Side-chain replacements in a minibinder for a response regulator

The target is a DNA-binding response regulator from Bacteroidota.

Target sequence: MPNTKFRLAIIEDRMPVLESLKSYFEDNTQFDLVVAAHELDELLEANWSPECLDLLLCDIGLPNKNGIEITWYIKRKFPHIQVVMFTVFDDKEHIFQALCAGAAGYLLKSTPLPEMEQLLVEVMKGGSVMSPQVARLVISHFNPALEHKVDYRHREQLTPREIEIVSLLQQGYTYKKVAETAFISVDTVKFHIRNIYGKLQVNSRSELMLKYNKPI

Starting binder sequence: HLTPDSILFRFLLQEMMELRRQFLEFADEEGGLKGEEGDARVFRDLQQVIKDNAREFLARARRQFEEYLRQ

Predicted starting complex, target first:
């Protein structure tokens, strides 16, 4: 039965770290380390075939192209290569950017090497790998409370009557014309408008029109 | 070994990767992905598109996660 190891490349500029990784993967039963490089150009100049590389383990803090830029380049040129970040950076923005660039995983350098290897095997099985801490950070980055550009959560709380009234206001109707169209009193219109403004977190008709310039 | 957050993350990543695929297909068809400056601009635009869709991605990922739990 042929022994089919996954073909691994590593980019790491810190010599002690790179040598530790090279030593760990020497004679490894799961991965065949085919390239160990300090930067992208060194990787690209090495004697390897793109179709023969399965996984790139890449640090972010590199001196020329950082690991996020490298991930973007690799996934654009060689989309079959899986890229996993192996880095000290644990902030939301670095993690988000790495995922946007196409990384299949994000591992902190605090991860013990045997645990890292098992997570890399999971990537090759079609999984994505993140510690629970990193996963929570990604989810919190997508938290609606951090995104207040166009927010329809309050629209879902509007009653059908309130939606009708907002639509008429957006068409430029006076309060009197809204009242006539909706078959209610002007005072009832004003009551609804106060509730609408509270739900949409605006203080005036002009603020409503600026913030919600399209039909709700 | 699978936490609720890691399962939800997998569904969220699926949404992100699909939009990434669609966006890059569109960008390639426009013929504007030449040189390092064009490539950097595409990456910045992709990040913004993902941010603009973040709420919808999370909502769909939560629905998929809830469906997963029913199995």
């Amino acid at each position: 039965m042929p022994n089919t190891k996954f073909r691994l490349a590593i980019i790491e500029d810190r010599m002690p770290v790179l040598e530790s990784l090279k030593s760990y993967f020497e004679d490894n039963t799961q991965f065949d380390l085919v390239v160990a490089a300090h930067e992208l150009d060194e990787l690209l100049e090495a004697n390897w075939s793109p179709e023969c590389l399965d996984l790139l383990l890449c640090d972010i803090g590199l001196p020329n192209k950082n690991g996020i830029e490298i991930t973007w380049y690799i996934k654009r040129k060689f989309p079959h290569i899986q890229v996993v970040m192996f880095t000290v950076f644990d902030d939301k923005e670095h993690i988000f950017q790495a995922l946007c660039a196409g990384a299949a995983g994000y591992l902190l350098k605090s991860t013990p090497l045997p645990e890292m290897e098992q997570l890399l095997v999971e990537v090759m099985k079609g999984g994505s790998v993140m510690s629970p801490q990193v996963a929570r950070l990604v989810i919190s980055h997508f938290n609606p409370a951090l995104e207040h550009k166009v927010d329809y959560r309050h629209r879902e709380q509007l009653t059908p009557r309130e939606i009708e009234i907002v639509s008429l206001l957006q068409q430029g109707y006076t309060y009197k014309k809204v009242a006539e169209t909706a078959f209610i009193s002007v005072d009832t219109v004003k009551f609804h408008i106060r509730n609408i403004y509270g739900k949409l977190q605006v203080n005036s008709r002009s603020e409503l029109m600026l913030k919600y310039n399209k039909p709700i | 070994h699978l936490t609720p957050d890691s399962i939800l993350f997998r569904f969220l990543l699926q949404e992100m990767m699909e939009l990434r695929r669609q966006f890059l297909e569109f960008a390639d068809e426009e013929g504007g992905l030449k040189g390092e400056e064009g490539d950097a601009r595409v990456f910045r635009d992709l990040q913004q598109v993902i941010k603009d869709n973040a709420r919808e991605f999370l909502a769909r990922a939560r629905r998929q996660f809830e469906e997963y739990l029913r199995q």

Every structure and binding outcome here comes from prediction, and none has been measured.

Round 1. Binder Q47, in helix 2, rests against target F96 and C100. Would Q47Y strengthen the predicted grip? Result: No, it weakens it. Tyrosine keeps both contacts, adds target Q97 and hydrogen-bonds to E93, but binder D28 loses its salt bridge to target R76. The bulky ring may shift how the binder sits.

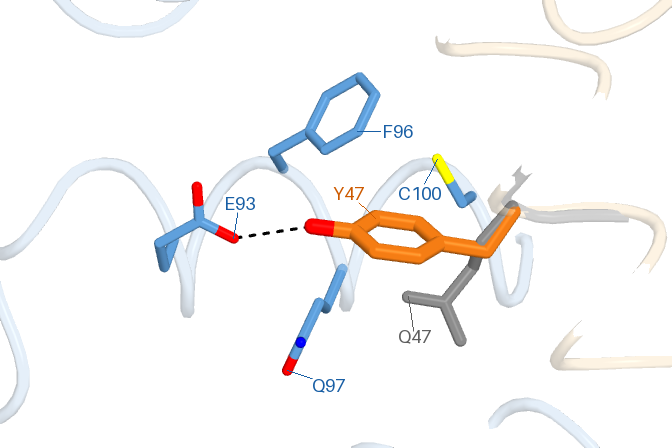
Q47Y beside target E93, F96, Q97 and C100, with the old side chain gray, the new one orange and target residues blue. These views use one predicted model apiece and draw its polar contacts as dashes; the description keeps to bonds found in a majority of the models.

Round 2. After Q47E, at the same spot against target F96 and C100, how well is the binder expected to bind? Result: Probably about as well as before. Glutamate keeps both contacts, though it sits near the like-charged target E93. Its glutamine-like shape may matter more than its charge.

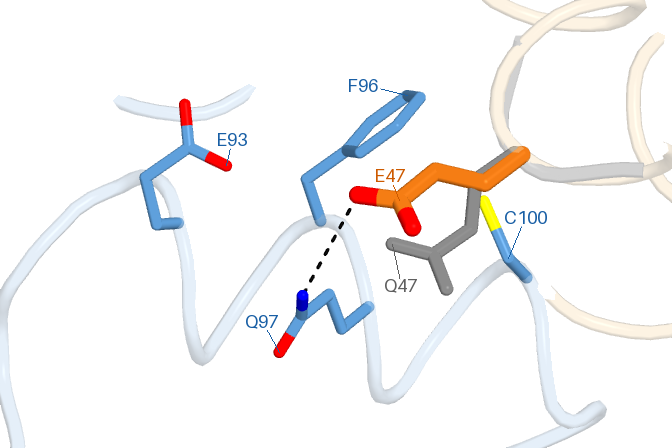
Q47E with target E93, F96, Q97 and C100.

Round 3. Binder L46 touches target W72, while binder R62 has no steady partner. Is modelled binding better with L46P+R62F? Result: No, far worse. The binder can no longer be placed reliably on the target. Proline probably disrupts helix 2, though the two replacements are not tested separately.

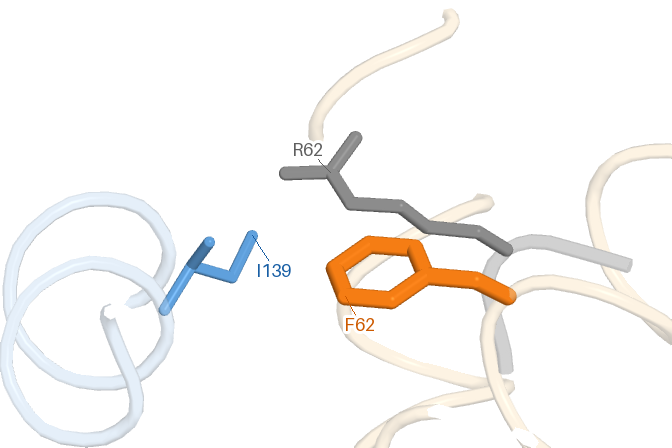
R62F overlaid on the earlier pose, with target I139.

Round 4. Binder D5 touches target I139, binder L12 touches target F142, and binder F57 has no lasting contact. Would D5L+L12F+F57Y tighten the predicted grip? Result: No, it loosens it. L5 lies against target R136, F12 meets target V138 and F142, and Y57 finds no partner. Removing an acid near an arginine could be costly, but the contacts single out no cause.

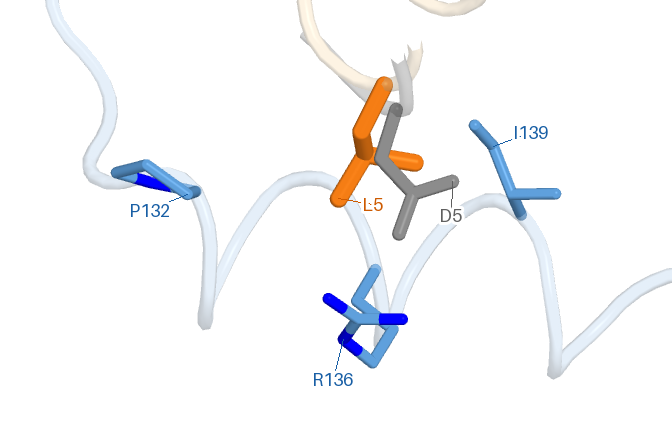
D5L with target P132, R136 and I139.

Round 5. Binder L13, in helix 1, touches target L99. After L13Y, how well is the binder predicted to bind? Result: Probably better than before, and this becomes the running best. Tyrosine keeps that contact, reaches target A103, A104 and S128, and hydrogen-bonds to the A103 backbone. Its ring appears to fill space beside these loops while its hydroxyl anchors it.

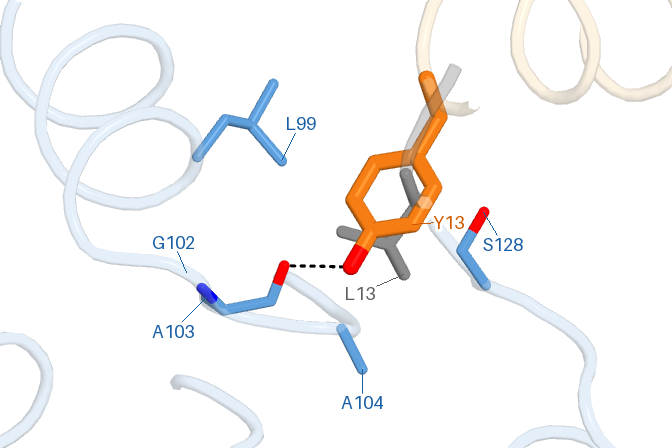
L13Y with target L99, G102, A103, A104 and S128.

Round 6. Binder S6 grazes target A135, and binder R55 brushes target L146, E147 and H148. Is computed binding better with S6Q+R55W? Result: Yes, better, and both carry forward. Q6 hydrogen-bonds to the target's M130 backbone and leans on P132, while W55 lies against target L146 and K149. Binder E30 also gains a salt bridge to target K190. Glutamine's longer reach or tryptophan's broad face could each help.

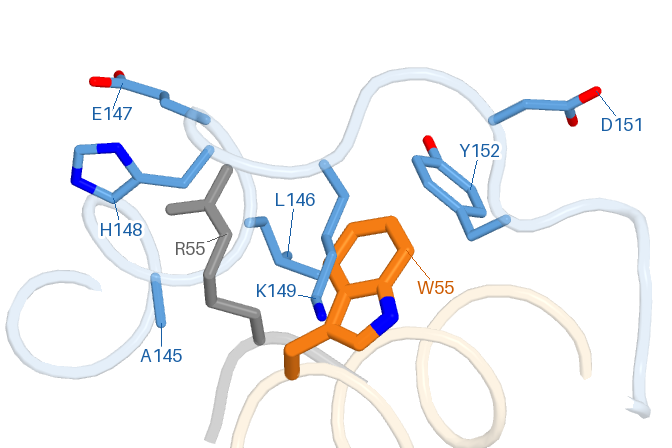
R55W with target residues including L146, E147, H148 and K149.

Round 7. Binder W55 lies against target L146 and K149, and binder A59 against target Y152. Would W55G+A59R strengthen the modelled grip? Result: No, it stays roughly where it was, so neither is kept. G55 loses its contacts, R59 only skims target E147, V150 and Q157, and binder E56 loses its salt bridge to target K199. The tryptophan's packing may be dispensable, unless arginine compensates.

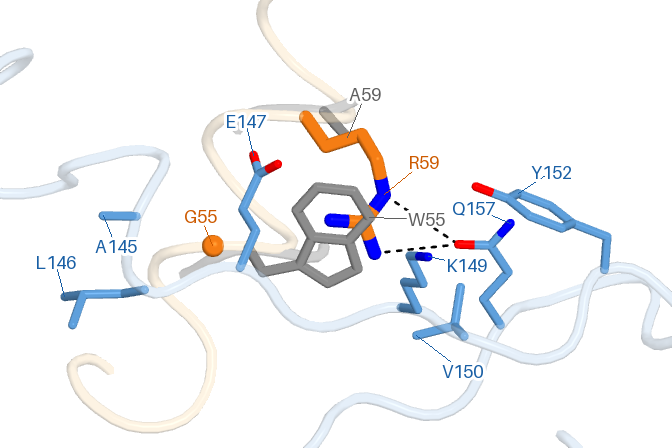
W55G+A59R with target residues including L146, E147, K149, V150, Y152 and Q157.

Round 8. Binder Q6 holds target M130 and P132. Binder R20 hydrogen-bonds to the backbone of target C100 and A101 and touches G102, while binder N53 grazes target T159, E162 and H192. After Q6T+R20M+N53F, how does predicted binding fare? Result: Probably far worse than before. T6 and M20 make none of those backbone bonds, M20 touches only target C100, and binder L24 and D28 leave target R76. F53 settles against target T159, F191, H192 and N195, but this greasy contact seemingly cannot replace the lost polar anchors.

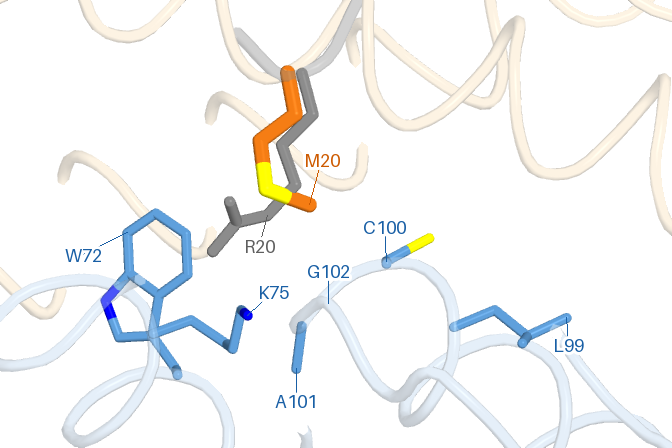
R20M with target W72, K75, L99, C100, A101 and G102.

Round 9. Binder H1 just reaches target E122, and binder Q48 brushes target R161 and I184. Is binding expected to improve with H1R+Q48D? Result: No, it is about the same, and the running best stands. R1 has no steady partner and D48 only grazes target I184, so both charges probably sit too far out to matter.

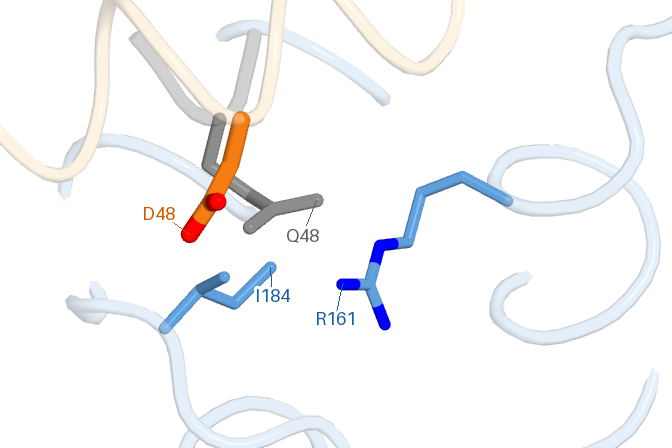
Q48D with target R161 and I184.

Round 10. Binder F43 nestles among target I68, W72, C100 and A101, and binder I50 meets target F96 and C100. Would F43I+I50V strengthen the predicted grip? Result: No, it weakens it greatly. I43 retains only target W72, V50 keeps its partners, and binder L46 loses W72. Binder L24 and D28 again leave target R76. The smaller side chains probably underfill this hydrophobic patch, though their shares of the loss are unknown.

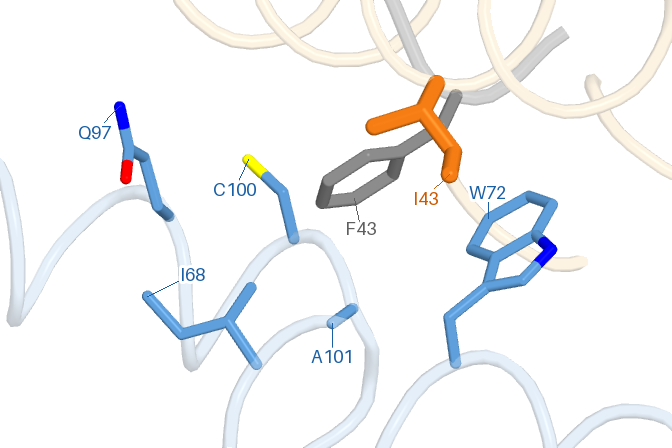
F43I with target I68, W72, Q97, C100 and A101.

Round 11. Binder G32, in the connecting loop, has no steady contact, while binder K51 and F57 touch target F96 and F142 respectively. After G32L+K51R+F57L, how well is the binder modelled to bind? Result: Probably better than before, and all three join the running best. L32 reaches target D187, R51 adds a salt bridge to target E93, and L57 keeps target F142, which binder I50 now touches too. Any of these could contribute. Binder D39 takes over from L24 and D28 at target R76, suggesting that their departure alone does not explain earlier setbacks.

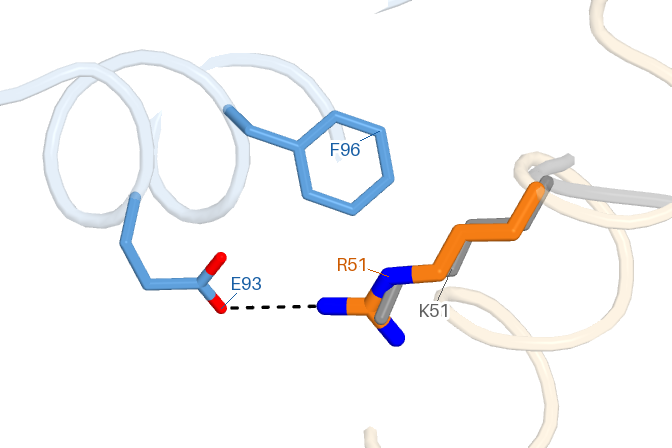
K51R with target E93 and F96.

Round 12. Binder R62 lightly touches target N143. Is predicted binding better with R62Q? Result: No, about the same, so R62 stays. Glutamine makes no lasting contact. This tolerance fits the idea that proline causes the trouble in round 3.

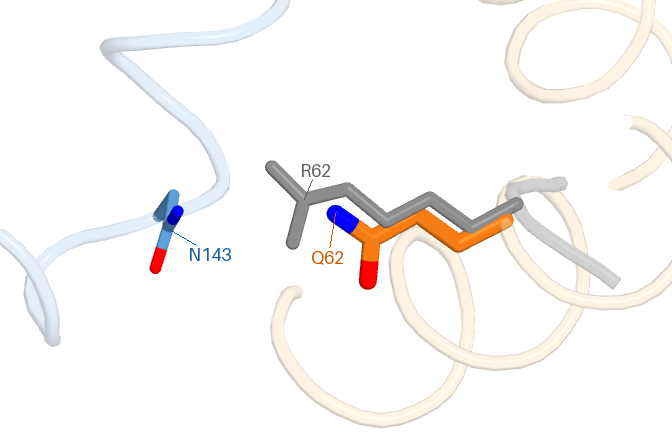
R62Q with target N143.

Round 13. Binder D5 now forms a salt bridge with target R136 and touches I139. Binder Q47 meets target F96 and C100, and binder L57 meets target F142. Would D5N+Q47K+L57F firm up the computed grip? Result: No, it weakens it. N5 touches target A135 and I139 without the salt bridge, K47 adds target Q97, and F57 keeps target F142 while binder I50 loses it. Lost charge, excess length at position 47 and crowding by the ring are all plausible causes.

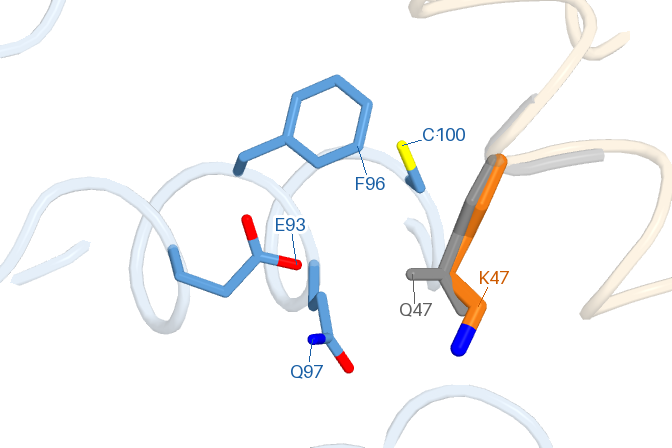
Q47K with target E93, F96, Q97 and C100.

Round 14. Binder R10 hydrogen-bonds to the backbone of target G126. After R10A, how well is the binder expected to bind? Result: Probably about as well as before, and R10 is retained. Alanine loses the bond and merely brushes target S128. Water may satisfy that backbone about as well as a flexible arginine does.

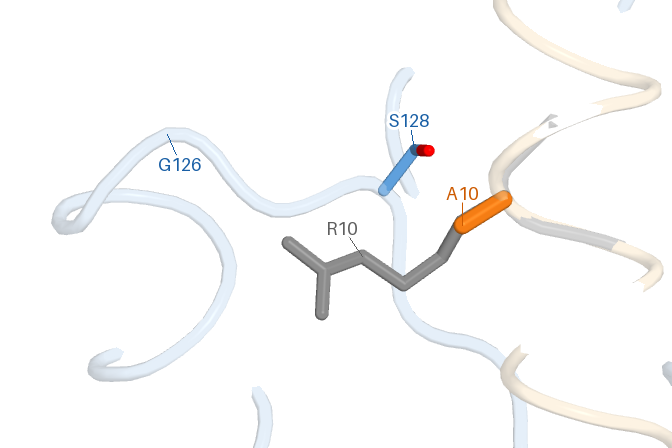
R10A with target G126 and S128.

Round 15. Binder M16 lies against target L99 and F142, while binder R51 pairs with target E93 and touches F96. Is modelled binding better with M16H+R51I? Result: No, worse. H16 hydrogen-bonds to the target's L99 backbone and touches L99 and C100, but gives up F142. I51 keeps target F96 without the salt bridge, and binder Q22 loses target F191. A polar ring in a greasy site, the missing charge pair, or both may be responsible.

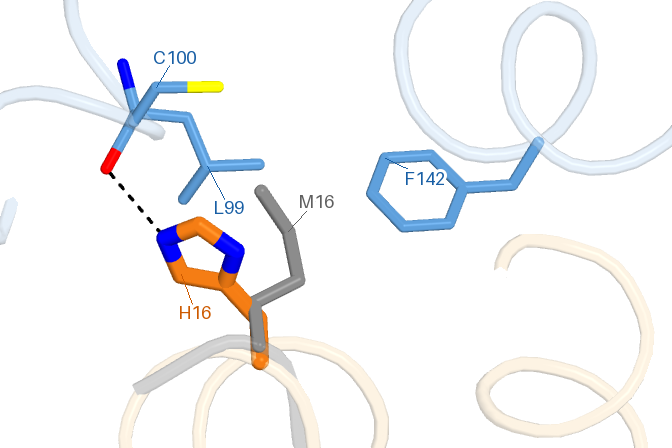
M16H with target L99, C100 and F142.

The overall best is the design from round 11, carrying S6Q+L13Y+G32L+K51R+R55W+F57L. It is predicted to bind far better than the start, with a confidently modelled interface.

Final binder sequence: HLTPDQILFRFLYQEMMELRRQFLEFADEEGLLKGEEGDARVFRDLQQVIRDNAWELLARARRQFEEYLRQ

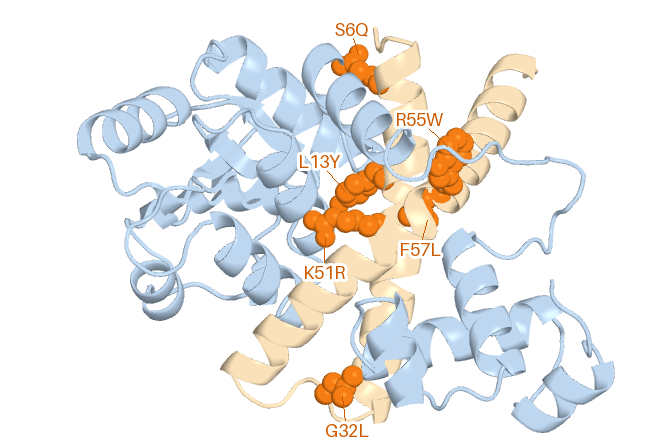
The final complex, with the target pale blue, the binder pale orange and side chains that differ from the start as orange spheres.

The predictions favor a binder that covers the target's hydrophobic surface at W72, F96, L99, C100 and F142, using an aromatic ring at binder position 43 and sizeable nonpolar side chains at 16, 46 and 50. They also favor hydrogen bonds to the target's backbone. Tyrosine at binder position 13 is the only gain shown in isolation, while support for Q6 and R20 comes from combined replacements. With the same caveat, they favor an acid at binder position 5 facing target R136, arginine at 51 facing target E93, and leucine over a ring at 57.

Binder positions 1, 10, 48 and 62 tolerate the replacements tried. The predictions argue against a large side chain at position 47 and, less directly, against proline within helix 2, shrinking the central hydrophobic residues, or trading the polar anchors at 6 and 20 for extra packing elsewhere.